# Editing a nanobody against a Riflebacteria ferredoxin-type protein

The surface this nanobody covers is a patchwork of loops, helices and strands. On one side, an arginine and a tryptophan sit beside a stretch of accessible backbone. The rest is a largely hydrophobic patch bordered by polar and charged residues. The target is a 4Fe-4S ferredoxin-type domain-containing protein from unclassified Candidatus Riflebacteria.

Target sequence: MHSRRYVNYRLGGGEWVPRFISSLDQKRCNQCCTCVQLCPASVFKRTVKGTVEPINRQDCIGCTVCERHCPAHAITCSAPAGEELPK

Starting nanobody: DVQLVESGGGLVQPGGSLRLSCAASGDISSIFVEGWYRQAPGKQRELVATIFDFGLTKYADSVKGRFTISRDNAKNTVYLQMNSLRPEDTAVYYCNAIDIDDDKPTYMYWGQGTLVTVSS

Predicted starting complex, target first:
């Protein structure tokens, strides 16, 4: 096994580095549900308690749509630590 | 820039089928994710279906088993096959493409929308 940077690919074959949901700051969040509406992987849900949570973090594709479109700037996405992959 | 043009909407009876098309043109090499969203009058826009690299797909729970997203890479066109349509599927359907680059903010491109009406 050898180390490599975690990357995804675009239609044209170019590489990009995904940045995955890292945190949602509940104190900043205004509960507008923009992230619920727009996330292409349905990571976010409004819970029964009425809070917005990244319930399905495991499905995040690292696109940063949620971070970019959050009007309250409550969402942070970050690159994963390097992961080793099989040759 | 990327241009997205939807087609295939219309009036259909409950239980019927429609196939939506989204043709992409322009500088599409940086697109990573494509999908369909919909918005009914007075409601918030919601994700319907997404197609990722390698053909991975995701669906909203309300459409699983009835809708299928697919891509024709030669035509740069994404399809949404909608079967067993219900009145609650009535909405304007929007094609979406997500532009991803390490050097600039992620951007979402949207089509103009195509109306689907499911009514007797």
């Amino acid at each position: 096994m050898h180390s490599r940077r975690y990357v995804n690919y675009r239609l044209g074959g170019g590489e990009w580095v995904p940045r995955f949901i890292s945190s949602l700051d509940q104190k900043r969040c205004n509960q507008c549900c923009t992230c619920v509406q727009l996330c292409p992987a349905s990571v976010f849900k409004r819970t029964v308690k009425g809070t917005v949570e990244p319930i399905n973090r495991q499905d995040c594709i690292g696109c940063t749509v949620c971070e970019r479109h959050c009007p309250a700037h409550a969402i942070t996405c970050s690159a994963p630590a390097g992961e080793e992959l099989p040759k | 820039d990327v241009q997205l043009v939807e087609s295939g909407g219309g009036l259909v009876q409950p239980g019927g089928s429609l196939r939506l098309s989204c043709a992409a043109s322009g500088d599409i090499s940086s697109i990573f994710v494509e999908g369909w969203y919909r918005q009914a009058p007075g409601k918030q826009r919601e994700l319907v279906a997404t197609i990722f690299d390698f053909g991975l797909t995701k669906y909203a729970d309300s459409v699983k088993g009835r809708f299928t997203i697919s891509r024709d890479n030669a035509k740069n066109t994404v399809y949404l096959q909608m079967n067993s349509l219900r009145p609650e599927d009535t909405a304007v359907y929007y094609c979406n493409a997500i532009d991803i680059d390490d050097d600039k903010p992620t951007y979402m491109y949207w089509g103009q929308g195509t109306l689907v009406t499911v009514s007797s």

All structures and binding outcomes here are computer predictions, not measurements. Each variant is compared with the baseline, the best design so far. Numbering is sequential along each chain, and residues belong to the binder unless marked as the target's.

## I28->V + S30->L

If I28->V + S30->L were made, binding would probably be compromised. In CDR1, position 28 still only grazes target L11, and L30 rests against target R10 as serine did. F32 adds contact with target C63, so the contacts do not explain the loss. The starting design remains the baseline.

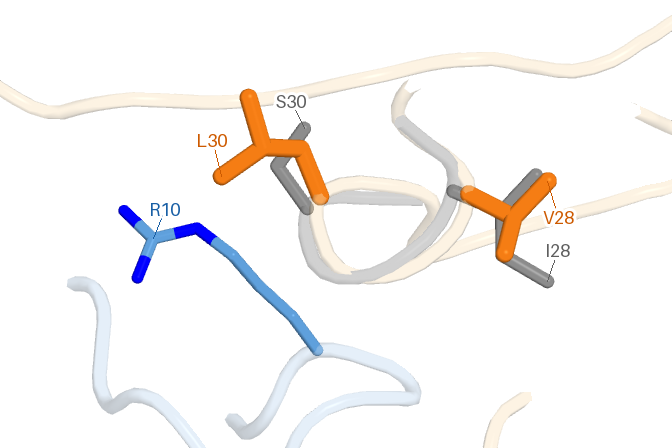
S30->L and I28->V near target R10, with old side chains gray, new ones orange and target residues blue. Throughout, dashed lines are the polar contacts of just the one model drawn; a bond that most other predictions lack is treated as absent in the text.

## D99->S + P105->Y

The modeled complex suggests that D99->S + P105->Y tightens binding. In CDR3, Y105 keeps proline's packing against target R68 and adds a hydrogen bond to it. Position 99 has no steady contact either way, while F32 and I100 trade some contacts for others. Tyrosine's ring and hydroxyl plausibly suit arginine, though neither edit is tested alone. Both carry forward.

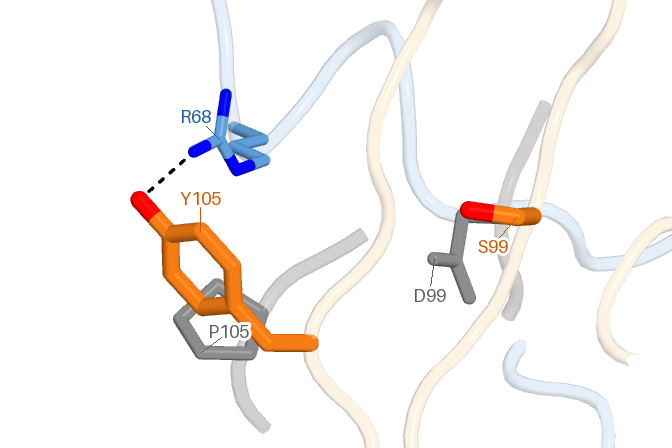
P105->Y and D99->S with target R68.

## Y105->F + T106->S

The Y105->F + T106->S variant shows poorer predicted binding. F105 lies against target R68 but loses the hydrogen bond. S106 keeps threonine's bonds to target T64 and R68 and adds one to the target's C63 backbone, making the missing tyrosine hydroxyl the likelier cause. The baseline stands.

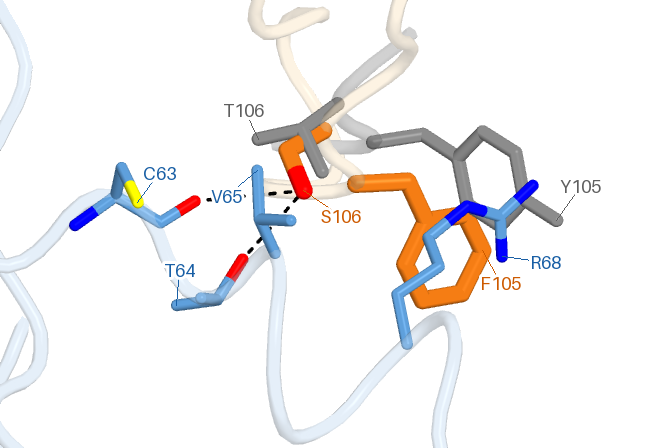
T106->S and Y105->F with target C63, T64 and R68.

## I31->R + I98->V

I31->R + I98->V leaves the nanobody a much weaker predicted binder. R31 preserves CDR1's backbone bond and packing with target L11. In CDR3, the shorter V98 reaches target V65 but no longer target P40. A gap over this hydrophobic patch, a charge beside the target's leucine, or both could be responsible. Neither edit is kept.

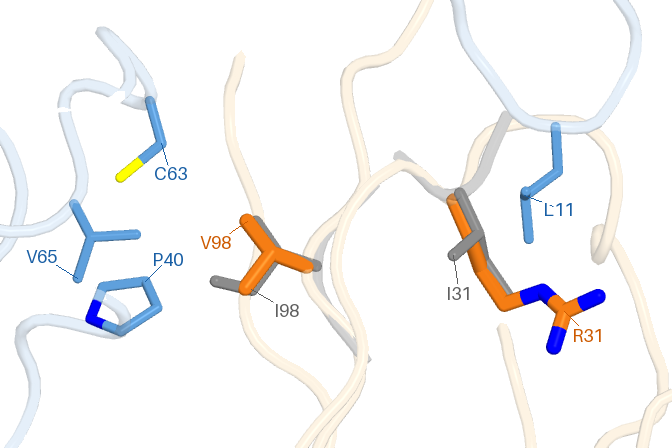
I31->R and I98->V with target L11, P40 and V65.

## L56->R + I100->N

L56->R + I100->N is expected to strengthen the complex. N100 retains isoleucine's backbone bond to target R10 and its contact with target W16, and replaces packing against that arginine with a further hydrogen bond. An amide is a plausible partner for arginine. Position 56 in CDR2 has no steady contact before or after, but may contribute indirectly. Both edits join the baseline.

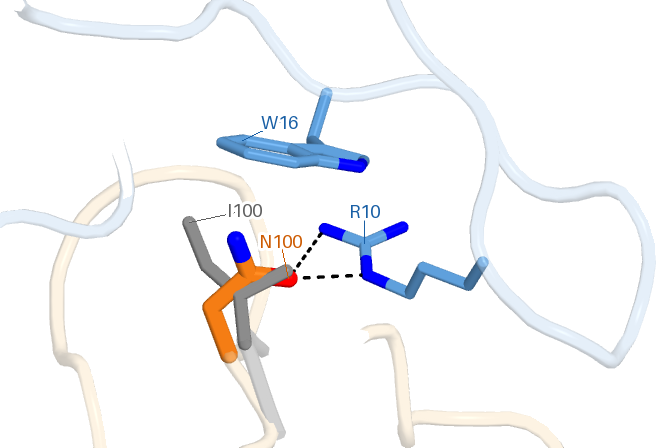
I100->N with target R10 and W16.

## F32->Y + D101->E

In terms of predicted binding, F32->Y + D101->E is a step backward. Y32 in CDR1 adds contact with target R10 and a bond to the target's C63 backbone, while E101 loses aspartate's faint contact with target R10. N100 also stops packing against target W16, and Y105 against target R68, which may outweigh the gains. The baseline holds.

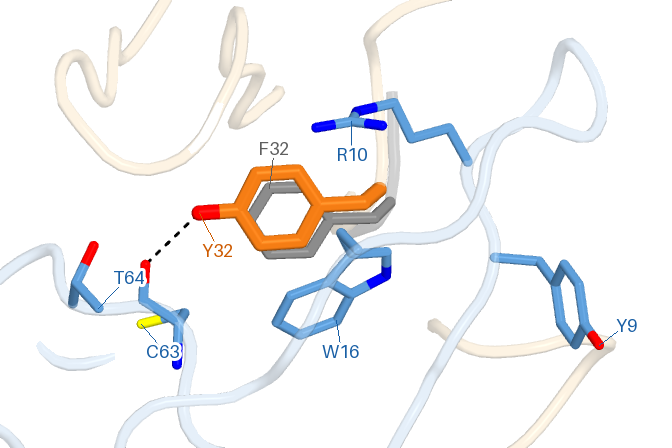
F32->Y with target R10, W16 and C63.

## I28->P + T106->D

With I28->P + T106->D, binding would probably suffer. P28, like isoleucine, only brushes target L11. D106 lies against target R68 but gives up threonine's hydrogen bonds to target C63 and T64. No salt bridge appears, so the new charge may bring little in return. Both edits are dropped.

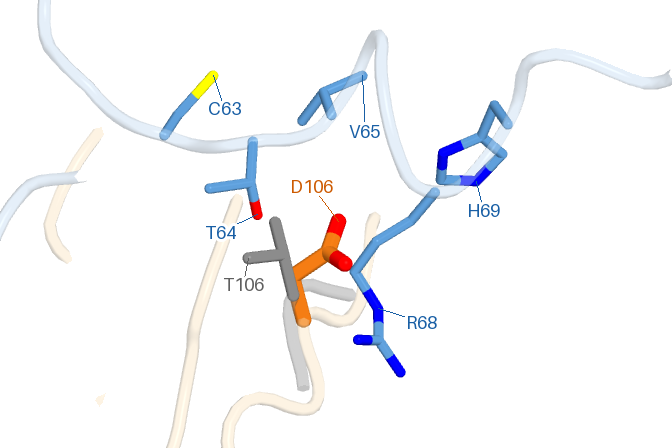
T106->D with target C63, T64 and R68.

## V33->A + D53->S

The modeled complex suggests that V33->A + D53->S makes little difference to binding. A33 loses valine's glancing contacts with target P40 and I61. In CDR2, where D53 hardly reached target N8, S53 bonds to the target's Y9 backbone and meets its R10 and L11. The effects may cancel, or both may be small. The baseline is unchanged.

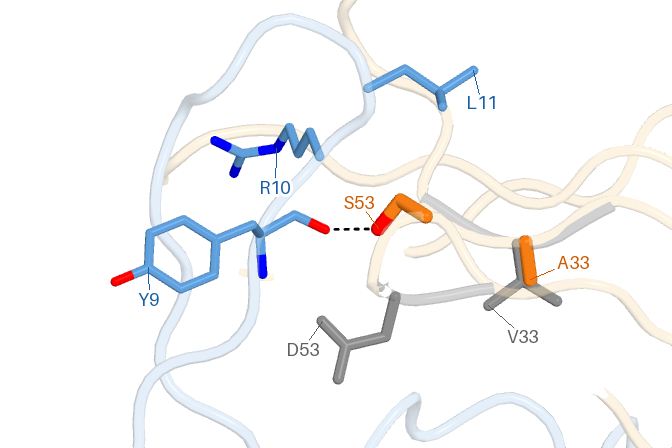
D53->S and V33->A with target Y9, R10 and L11, the old binder overlaid on the new pose.

## D53->H + T106->Y

The D53->H + T106->Y variant shows poorer computed binding. H53 picks up contact with target Y9. Y106 forfeits the bonds to target C63 and T64 and leans on target R68, which Y105 no longer packs against. The neighboring tyrosines may compete for one arginine. Neither edit carries forward.

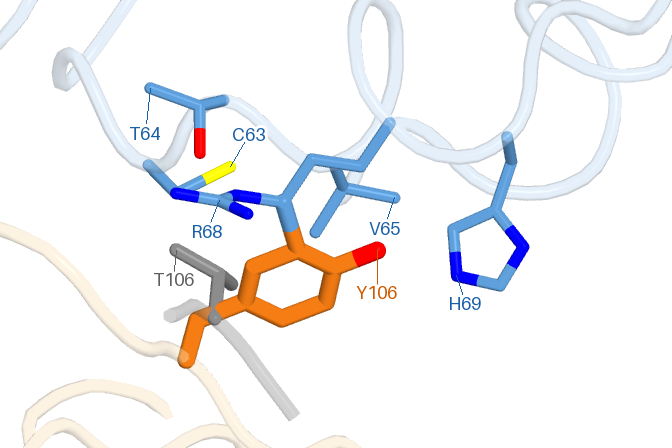
T106->Y with target C63, T64 and R68.

## S29->L + N100->S

S29->L + N100->S leaves a weaker binder in the prediction. L29 adds a backbone bond with target L11 and packing against target G12. S100 keeps its backbone bond to target R10 but loses the additional bond and the contact with target W16, suggesting that serine is too short here. The baseline stays.

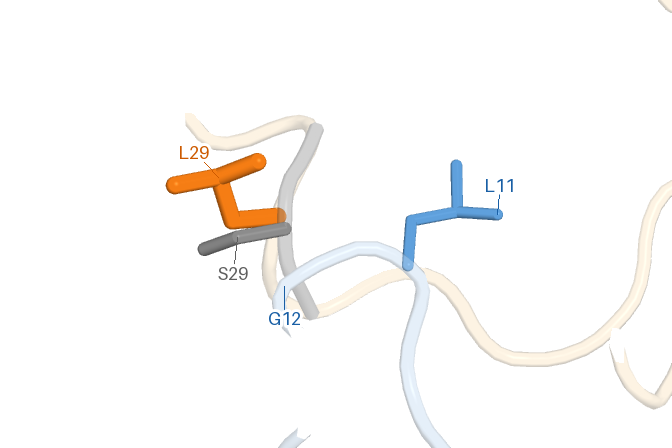
S29->L with target L11 and G12.

## S29->T + S30->D

S29->T + S30->D is expected to leave the complex about as stable as before. T29 keeps the backbone bond with target G12 and adds packing there. D30, like serine, only skims target R10, perhaps too loosely for its charge to matter. Neither edit is adopted.

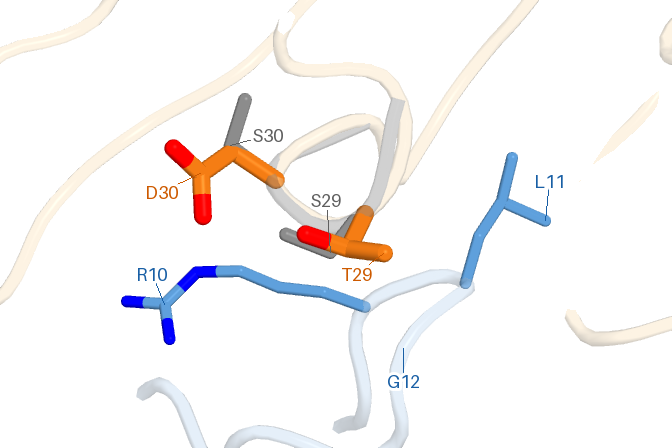
S29->T and S30->D with target R10, L11 and G12.

## N100->L + Y105->P

For predicted binding, N100->L + Y105->P is a large step backward. L100 keeps the backbone bond to target R10 and the contact with target W16, but its side chain cannot hydrogen bond. P105 scarcely reaches target R68, where tyrosine packed. Loosening the hold on both arginines may explain the size of the drop. The baseline stands.

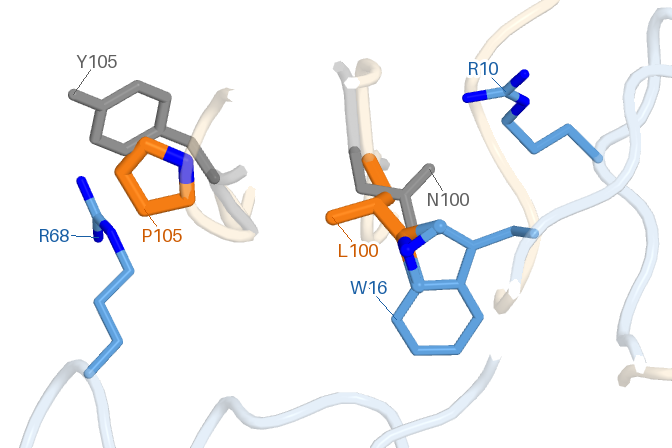
N100->L and Y105->P with target R10, W16 and R68.

## F32->Y + T50->S

If F32->Y + T50->S were made, binding would probably weaken. S50 in CDR2 preserves threonine's hydrogen bond and packing with target P40. Y32 again adds contact with target R10 and a bond to target C63, and Y105 again loses target R68. The repetition suggests that a hydroxyl at 32 carries a cost elsewhere. Neither edit is kept.

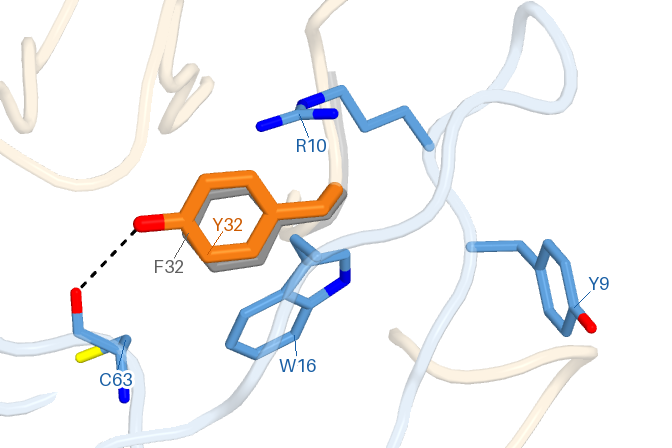
F32->Y with target Y9, R10, W16 and C63.

## D53->S + N100->L

The modeled complex suggests that D53->S + N100->L greatly loosens binding. S53 again bonds to the target's Y9 backbone, while L100 loses asparagine's extra bond to target R10. Since S53 was earlier part of a neutral pair and both L100 variants fall sharply, leucine is the likelier cause. The baseline holds.

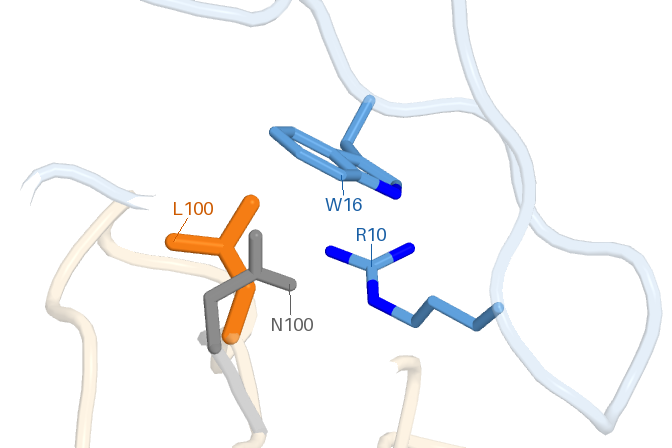
N100->L with target R10 and W16.

## D53->S + I98->F + T106->I

The D53->S + I98->F + T106->I variant shows weaker predicted binding. S53 engages target Y9, R10 and L11, but F98 loses target P40. I106 exchanges threonine's hydrogen bonds for packing against target T64, V65 and R68, while M108 loses target V65. The larger side chains may fit this patch poorly. All three edits are dropped.

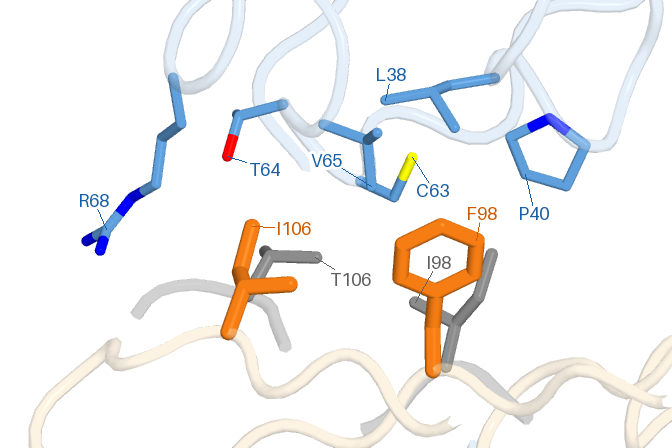
T106->I and I98->F with target P40, T64, V65 and R68.

## S30->D + F54->Y

S30->D + F54->Y leaves an about equally good predicted binder. D30 again only brushes target R10. Y54 in CDR2 reaches target Y9, where phenylalanine had no steady contact, but the aromatic pairing brings no evident gain. The baseline remains.

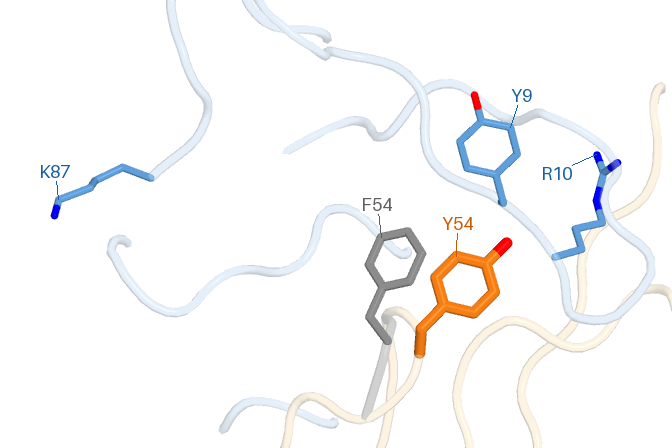
F54->Y with target Y9, R10 and K87.

## D53->L + K104->L + T106->P

D53->L + K104->L + T106->P is expected to strengthen the complex. L53 replaces a barely engaged aspartate and nestles against target Y9, R10 and L11. L104 meets target W16, where lysine had no steady contact. P106 trades the bonds to target C63 and T64 for packing against target V65 and R68, so those bonds are not indispensable.

The leucines plausibly bury more nonpolar surface, and proline may stiffen CDR3, but no single edit can be credited. All three enter the baseline.

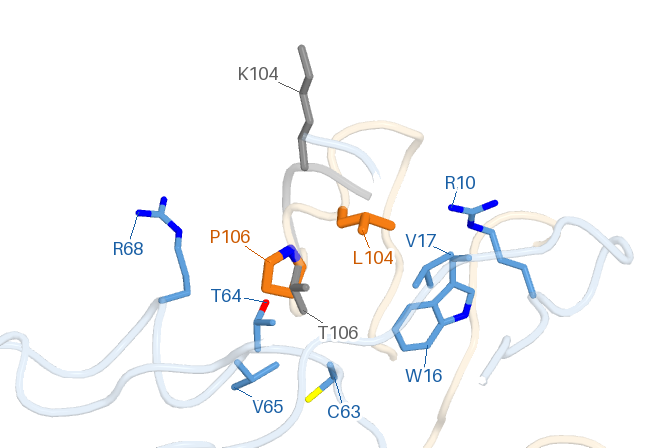
T106->P and K104->L with target W16, V65 and R68.

## F52->Y + L53->M + K58->L

In terms of predicted binding, F52->Y + L53->M + K58->L is neither a gain nor a loss. Within CDR2, Y52 keeps target I61 but loses target A41, and M53 exchanges target R10 and L11 for target N8. L58 gives up contact with target S42 and the salt bridge to target D59. The contacts do not explain why these losses are tolerated. The baseline stays.

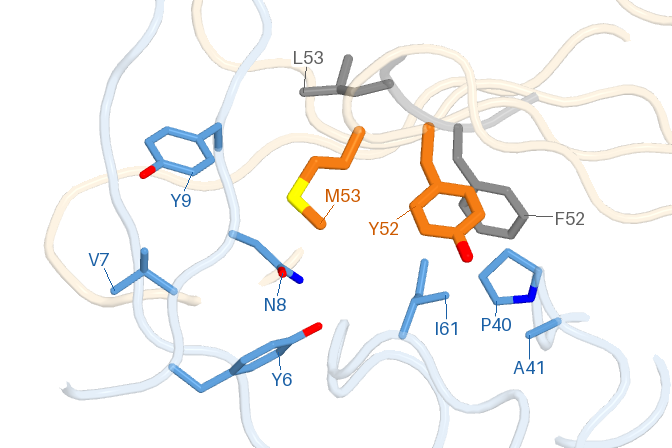
L53->M and F52->Y with target N8, Y9, A41 and I61.

## L53->M + N100->S

With L53->M + N100->S, binding would probably be compromised. M53 keeps target R10 and L11 but loses target Y9. S100 again sheds the extra bond to target R10 and the packing against target W16. Both S100 variants fare worse, which points toward the serine. Neither edit is kept.

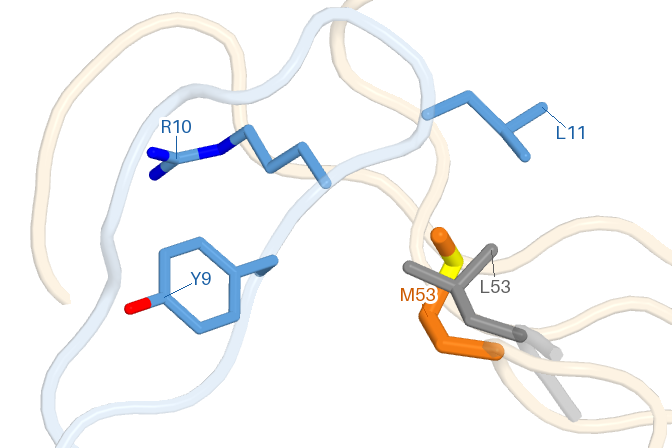
L53->M with target Y9, R10 and L11.

## The resulting design

The best design carries D53->L + L56->R + D99->S + I100->N + K104->L + P105->Y + T106->P. It is predicted to bind far better than the starting nanobody, and its interface is modeled with confidence.

Final sequence: DVQLVESGGGLVQPGGSLRLSCAASGDISSIFVEGWYRQAPGKQRELVATIFLFGRTKYADSVKGRFTISRDNAKNTVYLQMNSLRPEDTAVYYCNAISNDDDLYPYMYWGQGTLVTVSS

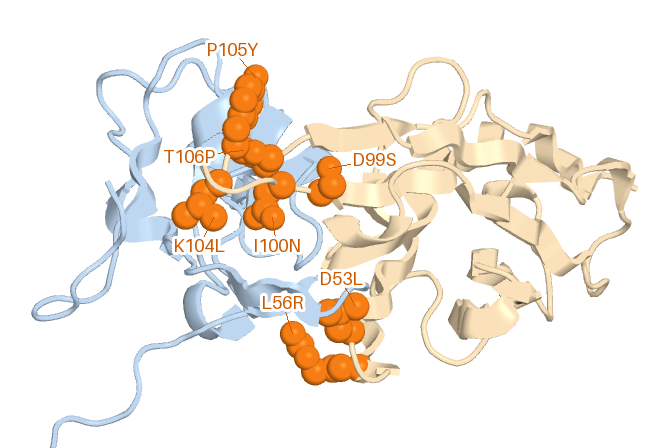
The final complex, with the target pale blue, the binder pale orange and side chains that differ from the start as orange spheres.

## What this target wants from a binder

The predictions favor a suitable partner for each of two target arginines: asparagine at 100 to hydrogen bond with target R10, and tyrosine at 105 to lie against target R68. They also favor the combination of leucine at 53 along target Y9 to L11, leucine at 104 on target W16, and proline at 106 beside target V65 and R68.

The rest of the modeled interface is largely hydrophobic. Y37, M108 and W110 cover target L38, while L47, T50 and I98 surround target P40, and F32 meets target W16, I61 and C63. S29 and I31 pair with the target's G12 and L11 through backbone bonds.

The predictions disfavor variants with leucine or serine at 100, phenylalanine or proline at 105, valine or phenylalanine at 98, tyrosine at 32, arginine at 31, or aspartate, tyrosine or isoleucine at 106. Because the edits come in groups, these preferences are inferences. Across them, an added contact often brings no predicted gain when an existing one is lost.